Mutations in an antibody Fv modelled against a menaquinone methyltransferase

The target was demethylmenaquinone methyltransferase/2-methoxy-6-polyprenyl-1,4-benzoquinol methylase from Thermodesulfobacteriota.

Target (residues unprefixed): MYTDKAAFFDVQADARWAAAEYGPHEEPRLARLFDETGDLAGCGVLEPGCGTGRLTRLLAQRVGHEGFVLGMDVSPIMVERAHERLAGCANAEVRLGAIEDIPLTPQSFDLVLCHQVFPHIEDKATALARMAEALRPGQRLIINHFINSATINDHHRKAGTAVKHDTMPTPDVMRTLLDAAGFRIETVVDDELGYMLSARLTR

Starting Fv (heavy chain H: and light chain L:, each numbered sequentially): VH: QVQLQQWGAGLLKPSETLSLTCAVYGGSFSYYVWSWIRQPPGKGLEWIGEIKHDGSTNYNPSLKSRVTMSVDTSKNQFSLKVSSVTAADTAVYFCARLGGANAEKRVWGKGTTVTVSS VL: QSVLTQPPSASGTPGQRVSISCSGSSSISDKFLVWWYQQLPGTAPKLLIFFLHFRPSGVPDRFSGSKSGTSASLAISGLRSEDEADYYCAAQDKSLDAWVFGTGTKVTVL

Here is the predicted structure of the unmutated complex.
Amino acid sequence: MYTDKAAFFDVQADARWAAAEYGPHEEPRLARLFDETGDLAGCGVLEPGCGTGRLTRLLAQRVGHEGFVLGMDVSPIMVERAHERLAGCANAEVRLGAIEDIPLTPQSFDLVLCHQVFPHIEDKATALARMAEALRPGQRLIINHFINSATINDHHRKAGTAVKHDTMPTPDVMRTLLDAAGFRIETVVDDELGYMLSARLTR
Amino acid sequence: QVQLQQWGAGLLKPSETLSLTCAVYGGSFSYYVWSWIRQPPGKGLEWIGEIKHDGSTNYNPSLKSRVTMSVDTSKNQFSLKVSSVTAADTAVYFCARLGGANAEKRVWGKGTTVTVSS
Amino acid sequence: QSVLTQPPSASGTPGQRVSISCSGSSSISDKFLVWWYQQLPGTAPKLLIFFLHFRPSGVPDRFSGSKSGTSASLAISGLRSEDEADYYCAAQDKSLDAWVFGTGTKVTVL
Repeated sequence: MYTDKAAFFDVQADARWAAAEYGPHEEPRLARLFDETGDLAGCGVLEPGCGTGRLTRLLAQRVGHEGFVLGMDVSPIMVERAHERLAGCANAEVRLGAIEDIPLTPQSFDLVLCHQVFPHIEDKATALARMAEALRPGQRLIINHFINSATINDHHRKAGTAVKHDTMPTPDVMRTLLDAAGFRIETVVDDELGYMLSARLTR
Repeated sequence: QVQLQQWGAGLLKPSETLSLTCAVYGGSFSYYVWSWIRQPPGKGLEWIGEIKHDGSTNYNPSLKSRVTMSVDTSKNQFSLKVSSVTAADTAVYFCARLGGANAEKRVWGKGTTVTVSS
Repeated sequence: QSVLTQPPSASGTPGQRVSISCSGSSSISDKFLVWWYQQLPGTAPKLLIFFLHFRPSGVPDRFSGSKSGTSASLAISGLRSEDEADYYCAAQDKSLDAWVFGTGTKVTVL
């Protein structure tokens, strides 16, 4: 699973879009994201598809010394870059693997944050079920992108064959997927600052 | 796989300087923080300090007046010196990677027994 | 001066559950993040648990971590003779950015 995508993303790990530190363009998008997360102090955060660890490092700072971040990515080179970025950080871990099959401890997280990853997940139903199992009761899933769904789909259609068909689900499909996994959607935004969906585990 | 190989003199007289070296194989040396830990016979673990590839250090305050660490990035090696040793410095000394974002590469060397004669 | 206090020993028979506590001093946050290490006789320590309760690949699920209030705990369920070892908790002292190891617990399998 993910062999071609891992190879595609390995080649991209040093590209500006994957590795460059966030700047003024990203600042309002990050502000909106962190308004939605609220106070993360002392929280455990799961970040599937963490790439080179740019957001992972910001999350590690926000959860503080009593919280933690567990990230993962299918690309060995993305994971290597994330380890380098996070090497001085004691409260972040990044594993090689896919959310569908990596070992996770049940009810260990206060937030699952899928940033720039959800269209690339091959088995979204299994991934969402795994995220629900990993969350403590009543906690949240956030699916976030710095670009809107139409732009996501257009970029992937124009990219290499590994990601060409990785589209954001339609609103009806997304609702069906989240309902089946036990999530109630609380917020959906899909505008010039990007896509953001926040959902709460009903159990 | 990351592996640590350590060496140095194992028998010292009081007032001498302990000197140990650790080499890093099978992984990146740069970016990570490298530690020395000691364990006196029959006792617990004591963190001595850490060093980065750029030479910056952070030492245990109780030992810092006698401790110096260094790196040789061309050989992927880091070293420990403890000056003015006494019998209290008799211990097994370990090099390790204690931190970083990869739990499976938090590895320890096999240890070097250092005995300070009385 | 940061101290992580553990009981000096614990014991059980094969198949039993053994728990080891780890308590921080006033120099360490009362809400501290903990690591657990196993040290088999004559060997270097090996990481068992990180971030309170997560296991590295290859560590059996009979090892589990938890926290209650200001105390962390390691539990070994289904105790086996190969679990006879010394166990250390560890944490970072945030004010010194330094690692602190617990006093250690010798587990004996009877």

All structures and binding outcomes below were computed, and none was measured.

The first candidate carried H:R106H, replacing a CDR-H3 arginine that formed a salt bridge with target E93. It came out far behind the starting design in the prediction and could not be placed reliably on the target. Histidine is shorter and mostly uncharged, so it probably lacked the reach or charge useful here.

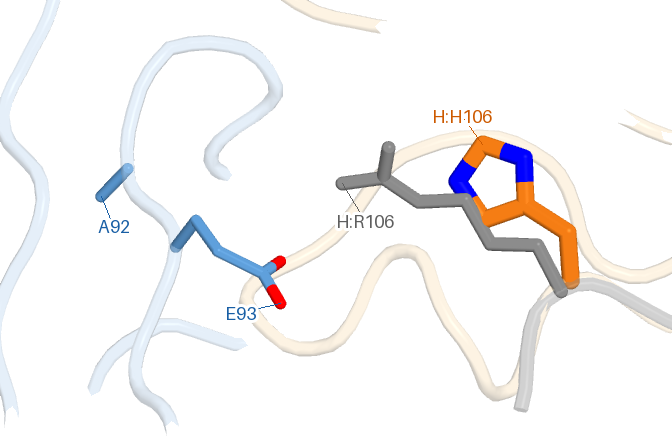
H:R106H near target A92 and E93, with the old side chain in gray, the new one in orange and target residues in blue. The close-ups each come from a single predicted structure, whose polar contacts are dashed; only those that persist from model to model count as bonds in the text.

The second candidate combined H:R106E, at the same salt bridge, with L:F54T, where the CDR-L2 phenylalanine rested against target F68, T105, S108 and F109. The pair was predicted to be severely damaging, and no dependable binding mode emerged. Glutamate could have repelled E93 and threonine offered less nonpolar surface, but their effects could not be separated.

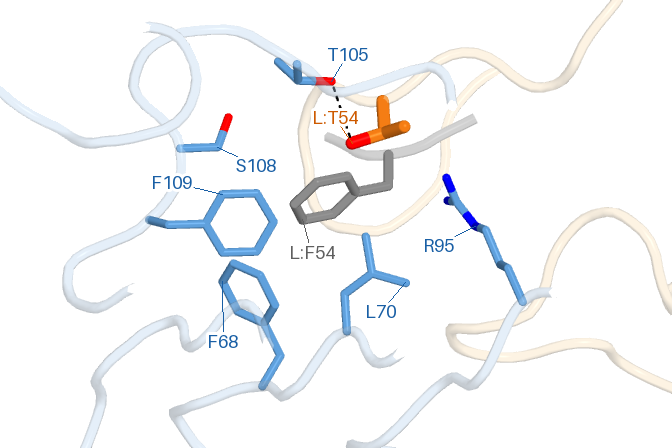
L:F54T with target F68, L70, R95, T105, S108 and F109.

L:F51Y added a hydroxyl to a CDR-L2 ring lying against target F68, N91, A92 and E93. This candidate was far inferior to the starting design by the score, and its placement was uncertain. The site may have had neither room nor a hydrogen-bond partner for the hydroxyl.

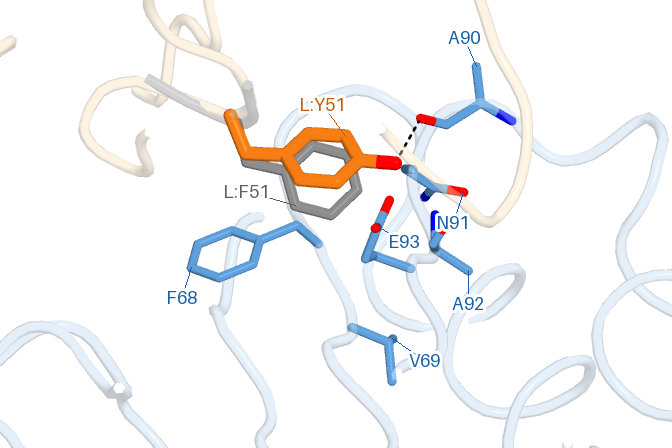
L:F51Y with target F68, V69 and A90 through E93.

L:F54S changed only the phenylalanine that touched target F68, T105, S108 and F109. The prediction put it far behind the starting design, without a well-defined complex. A small polar side chain presumably could not cover the aromatic patch formed by F68 and F109.

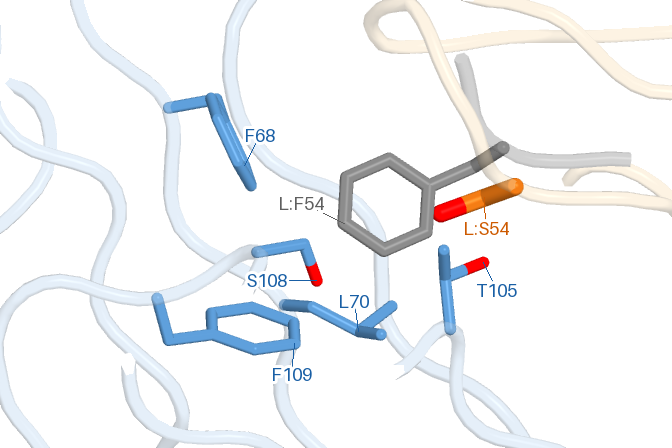
L:F54S with target F68, L70, T105, S108 and F109.

The next candidate paired L:K31R in CDR-L1 with L:Q92L in CDR-L3. The lysine had rested on target E66, while the glutamine only grazed target A90. The pair came out ahead in the prediction and became the current lead. L:L92 lay against target H65, and L:R31 lightly brushed A41, G42 and E66.

CDR-H3 contacts also shifted. H:G100 gained a backbone hydrogen bond with target C89, H:A101 moved its packing from target H83 to A92, and H:R106 exchanged its E93 salt bridge for a hydrogen bond to the A90 backbone. In CDR-H1, H:Y31 lost contact with E84. The leucine packing and rearranged hydrogen bonds plausibly helped, although neither mutation could be credited alone. The salt bridge itself was apparently dispensable in this arrangement.

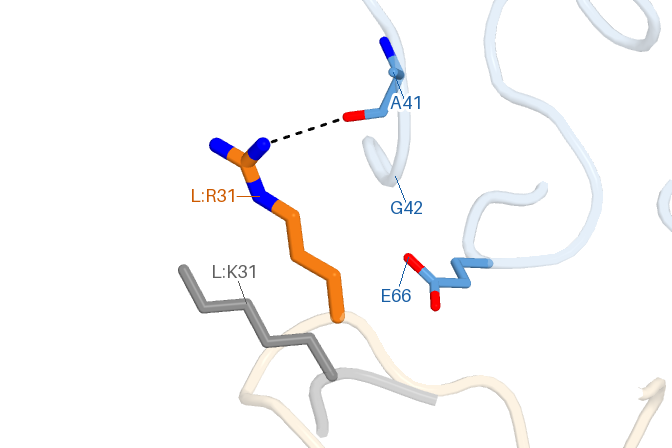
L:K31R with target A41, G42 and E66, the old binder superimposed on the new pose.

L:F51W enlarged the ring that contacted target F68 and N91 through E93. Relative to the current lead, it was predicted to be highly damaging, and no reliable complex was obtained. Together with the tyrosine result, this suggested a close-fitting site with little space beyond that filled by phenylalanine.

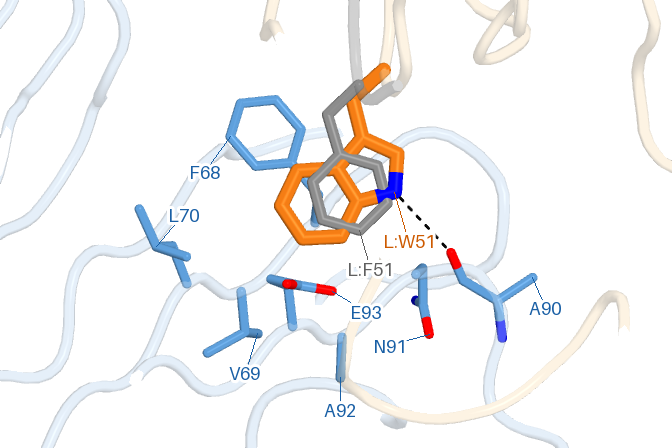
L:F51W with target F68 through L70 and A90 through E93.

L:R31L replaced the arginine that skimmed target A41, G42 and E66. By the score, it was far inferior to the current lead. Leucine settled against G42 and E66, but H:G100 switched its backbone bond from C89 to A87, and H:A101 lost packing with A92 and E93, while heavy-chain packing with target H83 and E84 returned. A positive charge near E66 may have mattered more than close packing, perhaps by helping to orient the Fv.

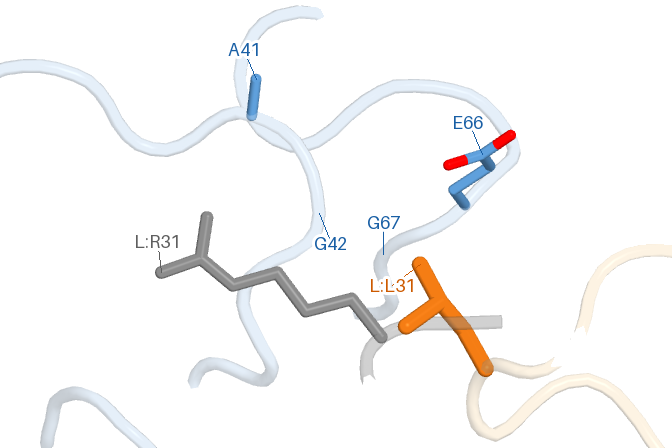
L:R31L with target A41, G42, E66 and G67.

H:Y32M and H:A101T were tested together. The CDR-H1 tyrosine touched target A87, and the CDR-H3 alanine sat among target L86, A92 and E93, with backbone hydrogen bonds to target H83 and V94. The candidate fell far behind the current lead in the prediction, and its position on the target was unresolved. Branched threonine may have crowded the alanine's site, though neither mutation was tested alone.

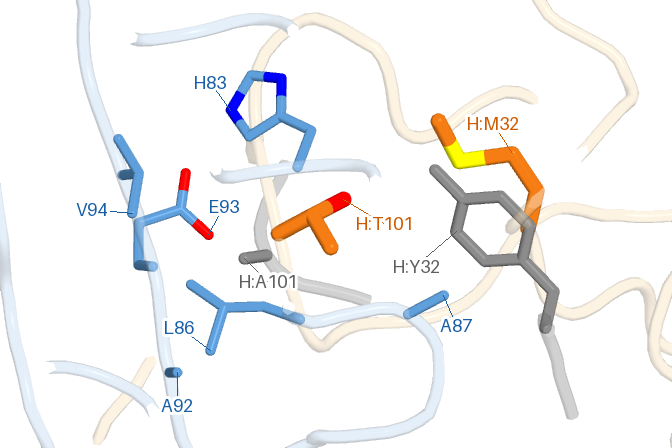
H:A101T and H:Y32M with target H83, L86, A87 and A92 through V94.

H:G99R placed a long side chain at a CDR-H3 glycine that made only marginal contact with target C89 and A90. It was predicted to be advantageous and joined L:K31R and L:Q92L in the current lead. The arginine lay against target G88, H:G100 added a backbone bond with A87, and H:Y31 and L:W35 packed against E84 and A90, respectively. A backbone hydrogen bond from L:R55 to target R95 was lost. Fuller engagement of the target's A87 to A90 loop probably outweighed that loss.

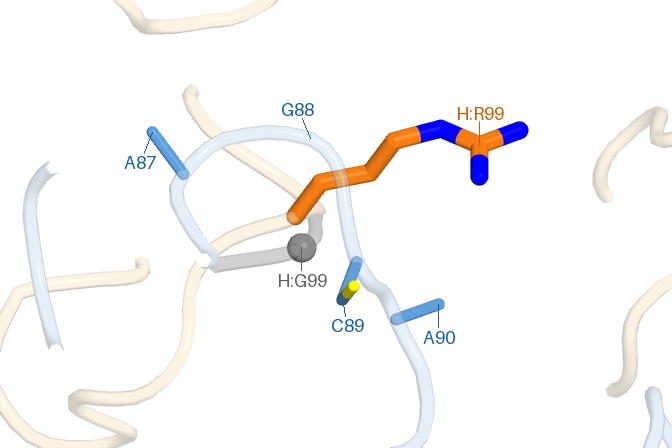
H:G99R with target A87, G88, C89 and A90.

L:D97H altered a CDR-L3 aspartate that was hydrogen-bonded to target H65. It was predicted to be tolerated but brought no clear gain and was not retained. The histidine kept the bond and added packing against H65, while H:R99 gained a hydrogen bond to the G88 backbone. The contacts did not explain why these additions brought no benefit.

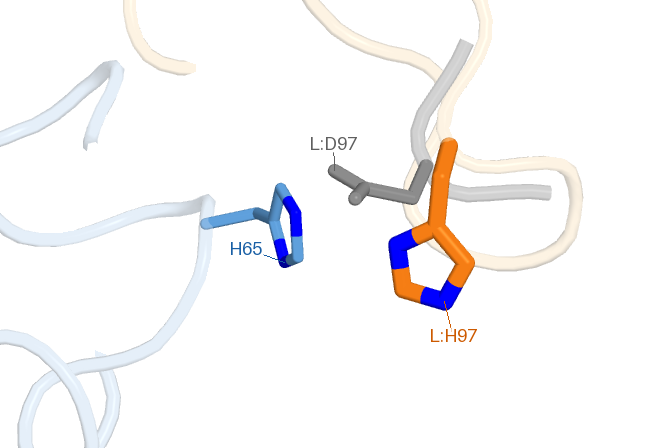
L:D97H with target H65.

H:N102D introduced a charge at a CDR-H3 asparagine resting on target H83. The candidate came out about level in the prediction, leaving the current lead in place. Aspartate preserved the packing but sat near the like-charged target E93. Its similar shape seemingly sufficed, with any repulsion too weak to register.

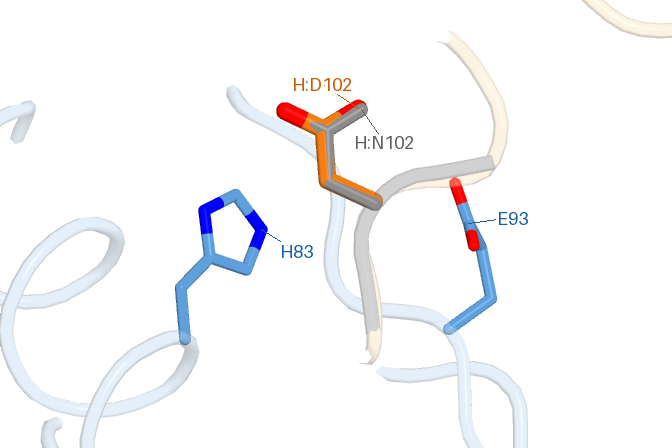
H:N102D with target H83 and E93.

L:D97E lengthened the acidic side chain bonded to target H65. It was neither superior nor inferior by the score and was not carried forward. Glutamate touched H65 without the hydrogen bond, H:R99 bonded to the G88 backbone, and L:R31 packed against E66. The bond to H65 therefore appeared replaceable.

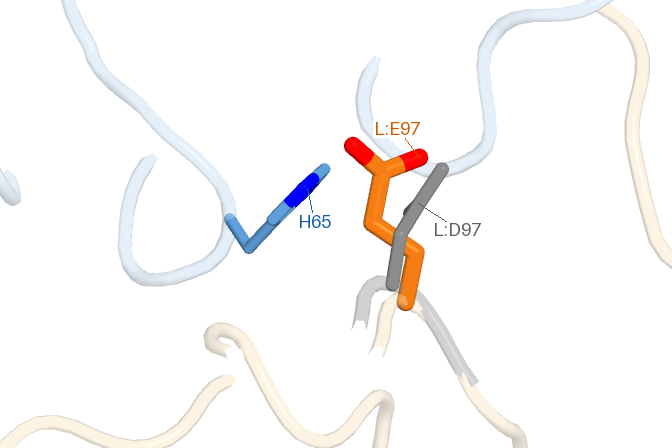
L:D97E with target H65.

Another candidate combined H:Y32S, at the tyrosine touching target A87, with H:A103V, at a CDR-H3 alanine whose backbone bonded to target E93. The pair was predicted to be tolerated, roughly matching the current lead without replacing it. Serine scarcely reached A87, whereas valine kept the backbone bond and added packing against E93. Either both changes mattered little or a loss and a gain cancelled.

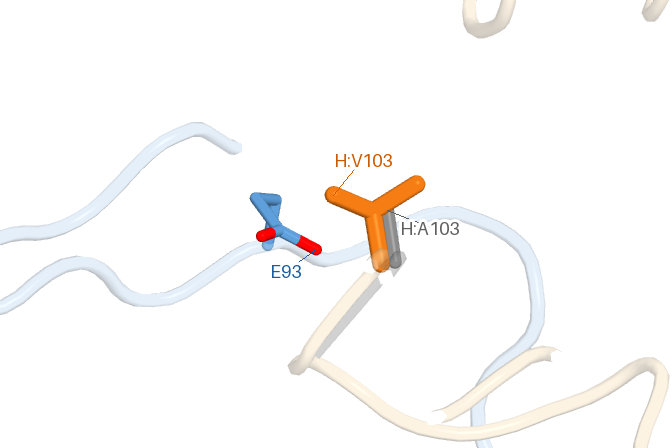
H:A103V with target E93.

H:G100W was paired with L:R31Y. The glycine formed backbone hydrogen bonds with target A87 and C89, and the arginine lightly touched target G42 and E66. This candidate came out far behind the current lead in the prediction. Tryptophan lay against target H83 with neither bond, and tyrosine rested on G42. H:A101 lost its packing with A92 and E93 and H:R106 its bond to A90, although the H:N102 backbone gained a bond to E93. Added bulk may have displaced CDR-H3, but removing L:R31 had already proved costly alone, so either mutation could have been responsible.

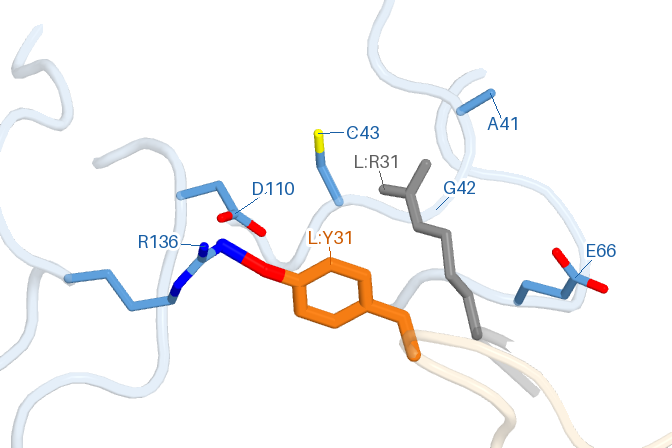
L:R31Y with target A41, G42, C43, E66, D110 and R136.

H:R99S and L:D97N replaced the arginine lying on target G88 and the aspartate bonded to target H65. The candidate was inferior to the current lead by the score. Asparagine kept the bond and serine contacted A90. The L:R55 bond to R95 returned, but H:Y31 lost its packing with E84 and L:W35 its packing with A90. Since this reversed several effects of H:G99R, and L:D97 had tolerated other substitutions, loss of the arginine was the likelier cause, though it was not isolated.

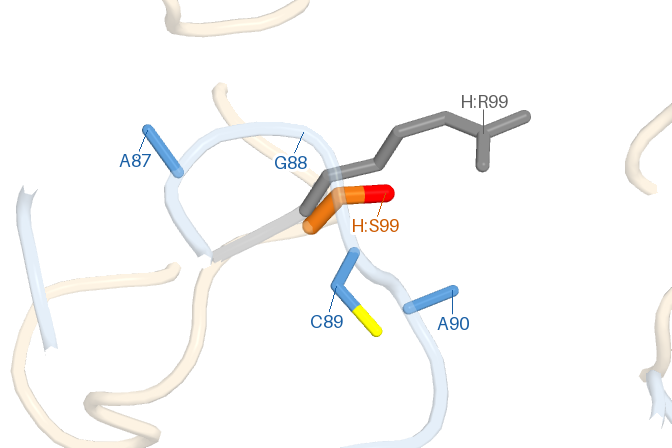
H:R99S with target A87, G88, C89 and A90.

The best design overall carried H:G99R, L:K31R and L:Q92L. It came out far ahead of the starting design in the prediction, with a confidently modelled interface.

Final Fv: VH: QVQLQQWGAGLLKPSETLSLTCAVYGGSFSYYVWSWIRQPPGKGLEWIGEIKHDGSTNYNPSLKSRVTMSVDTSKNQFSLKVSSVTAADTAVYFCARLRGANAEKRVWGKGTTVTVSS VL: QSVLTQPPSASGTPGQRVSISCSGSSSISDRFLVWWYQQLPGTAPKLLIFFLHFRPSGVPDRFSGSKSGTSASLAISGLRSEDEADYYCAALDKSLDAWVFGTGTKVTVL

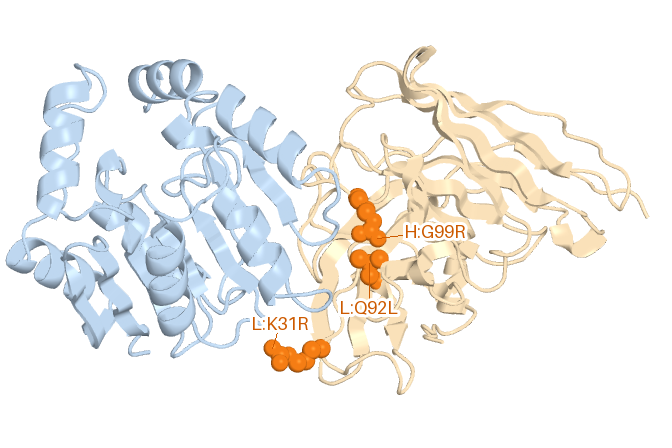
The final complex, with the target in pale blue, the binder in pale orange and the side chains changed by H:G99R, L:K31R and L:Q92L as orange spheres.

For this target, the predictions favored a CDR-H3 whose backbone hydrogen-bonded to target H83, A87, C89, E93 and V94. Small residues at H:G100 and H:A101 appeared to suit that close approach, although larger ones were tested only in pairs. Arginine was preferred at H:R99, against G88, and at H:R106, which reached the A90 backbone. On the light chain, the predictions favored phenylalanine at L:F51 and L:F54 around target F68, and a positive side chain at L:R31 near E66, combined with leucine at L:L92 against target H65.

The changes to avoid, by these predictions, were a hydroxyl or larger ring at L:F51, a small polar residue at L:F54, an uncharged residue at L:R31, and loss of arginine at H:R106 or H:R99. L:D97, H:N102 and, jointly, H:Y32 and H:A103 allowed some variation, but extra contacts there did not improve predicted binding.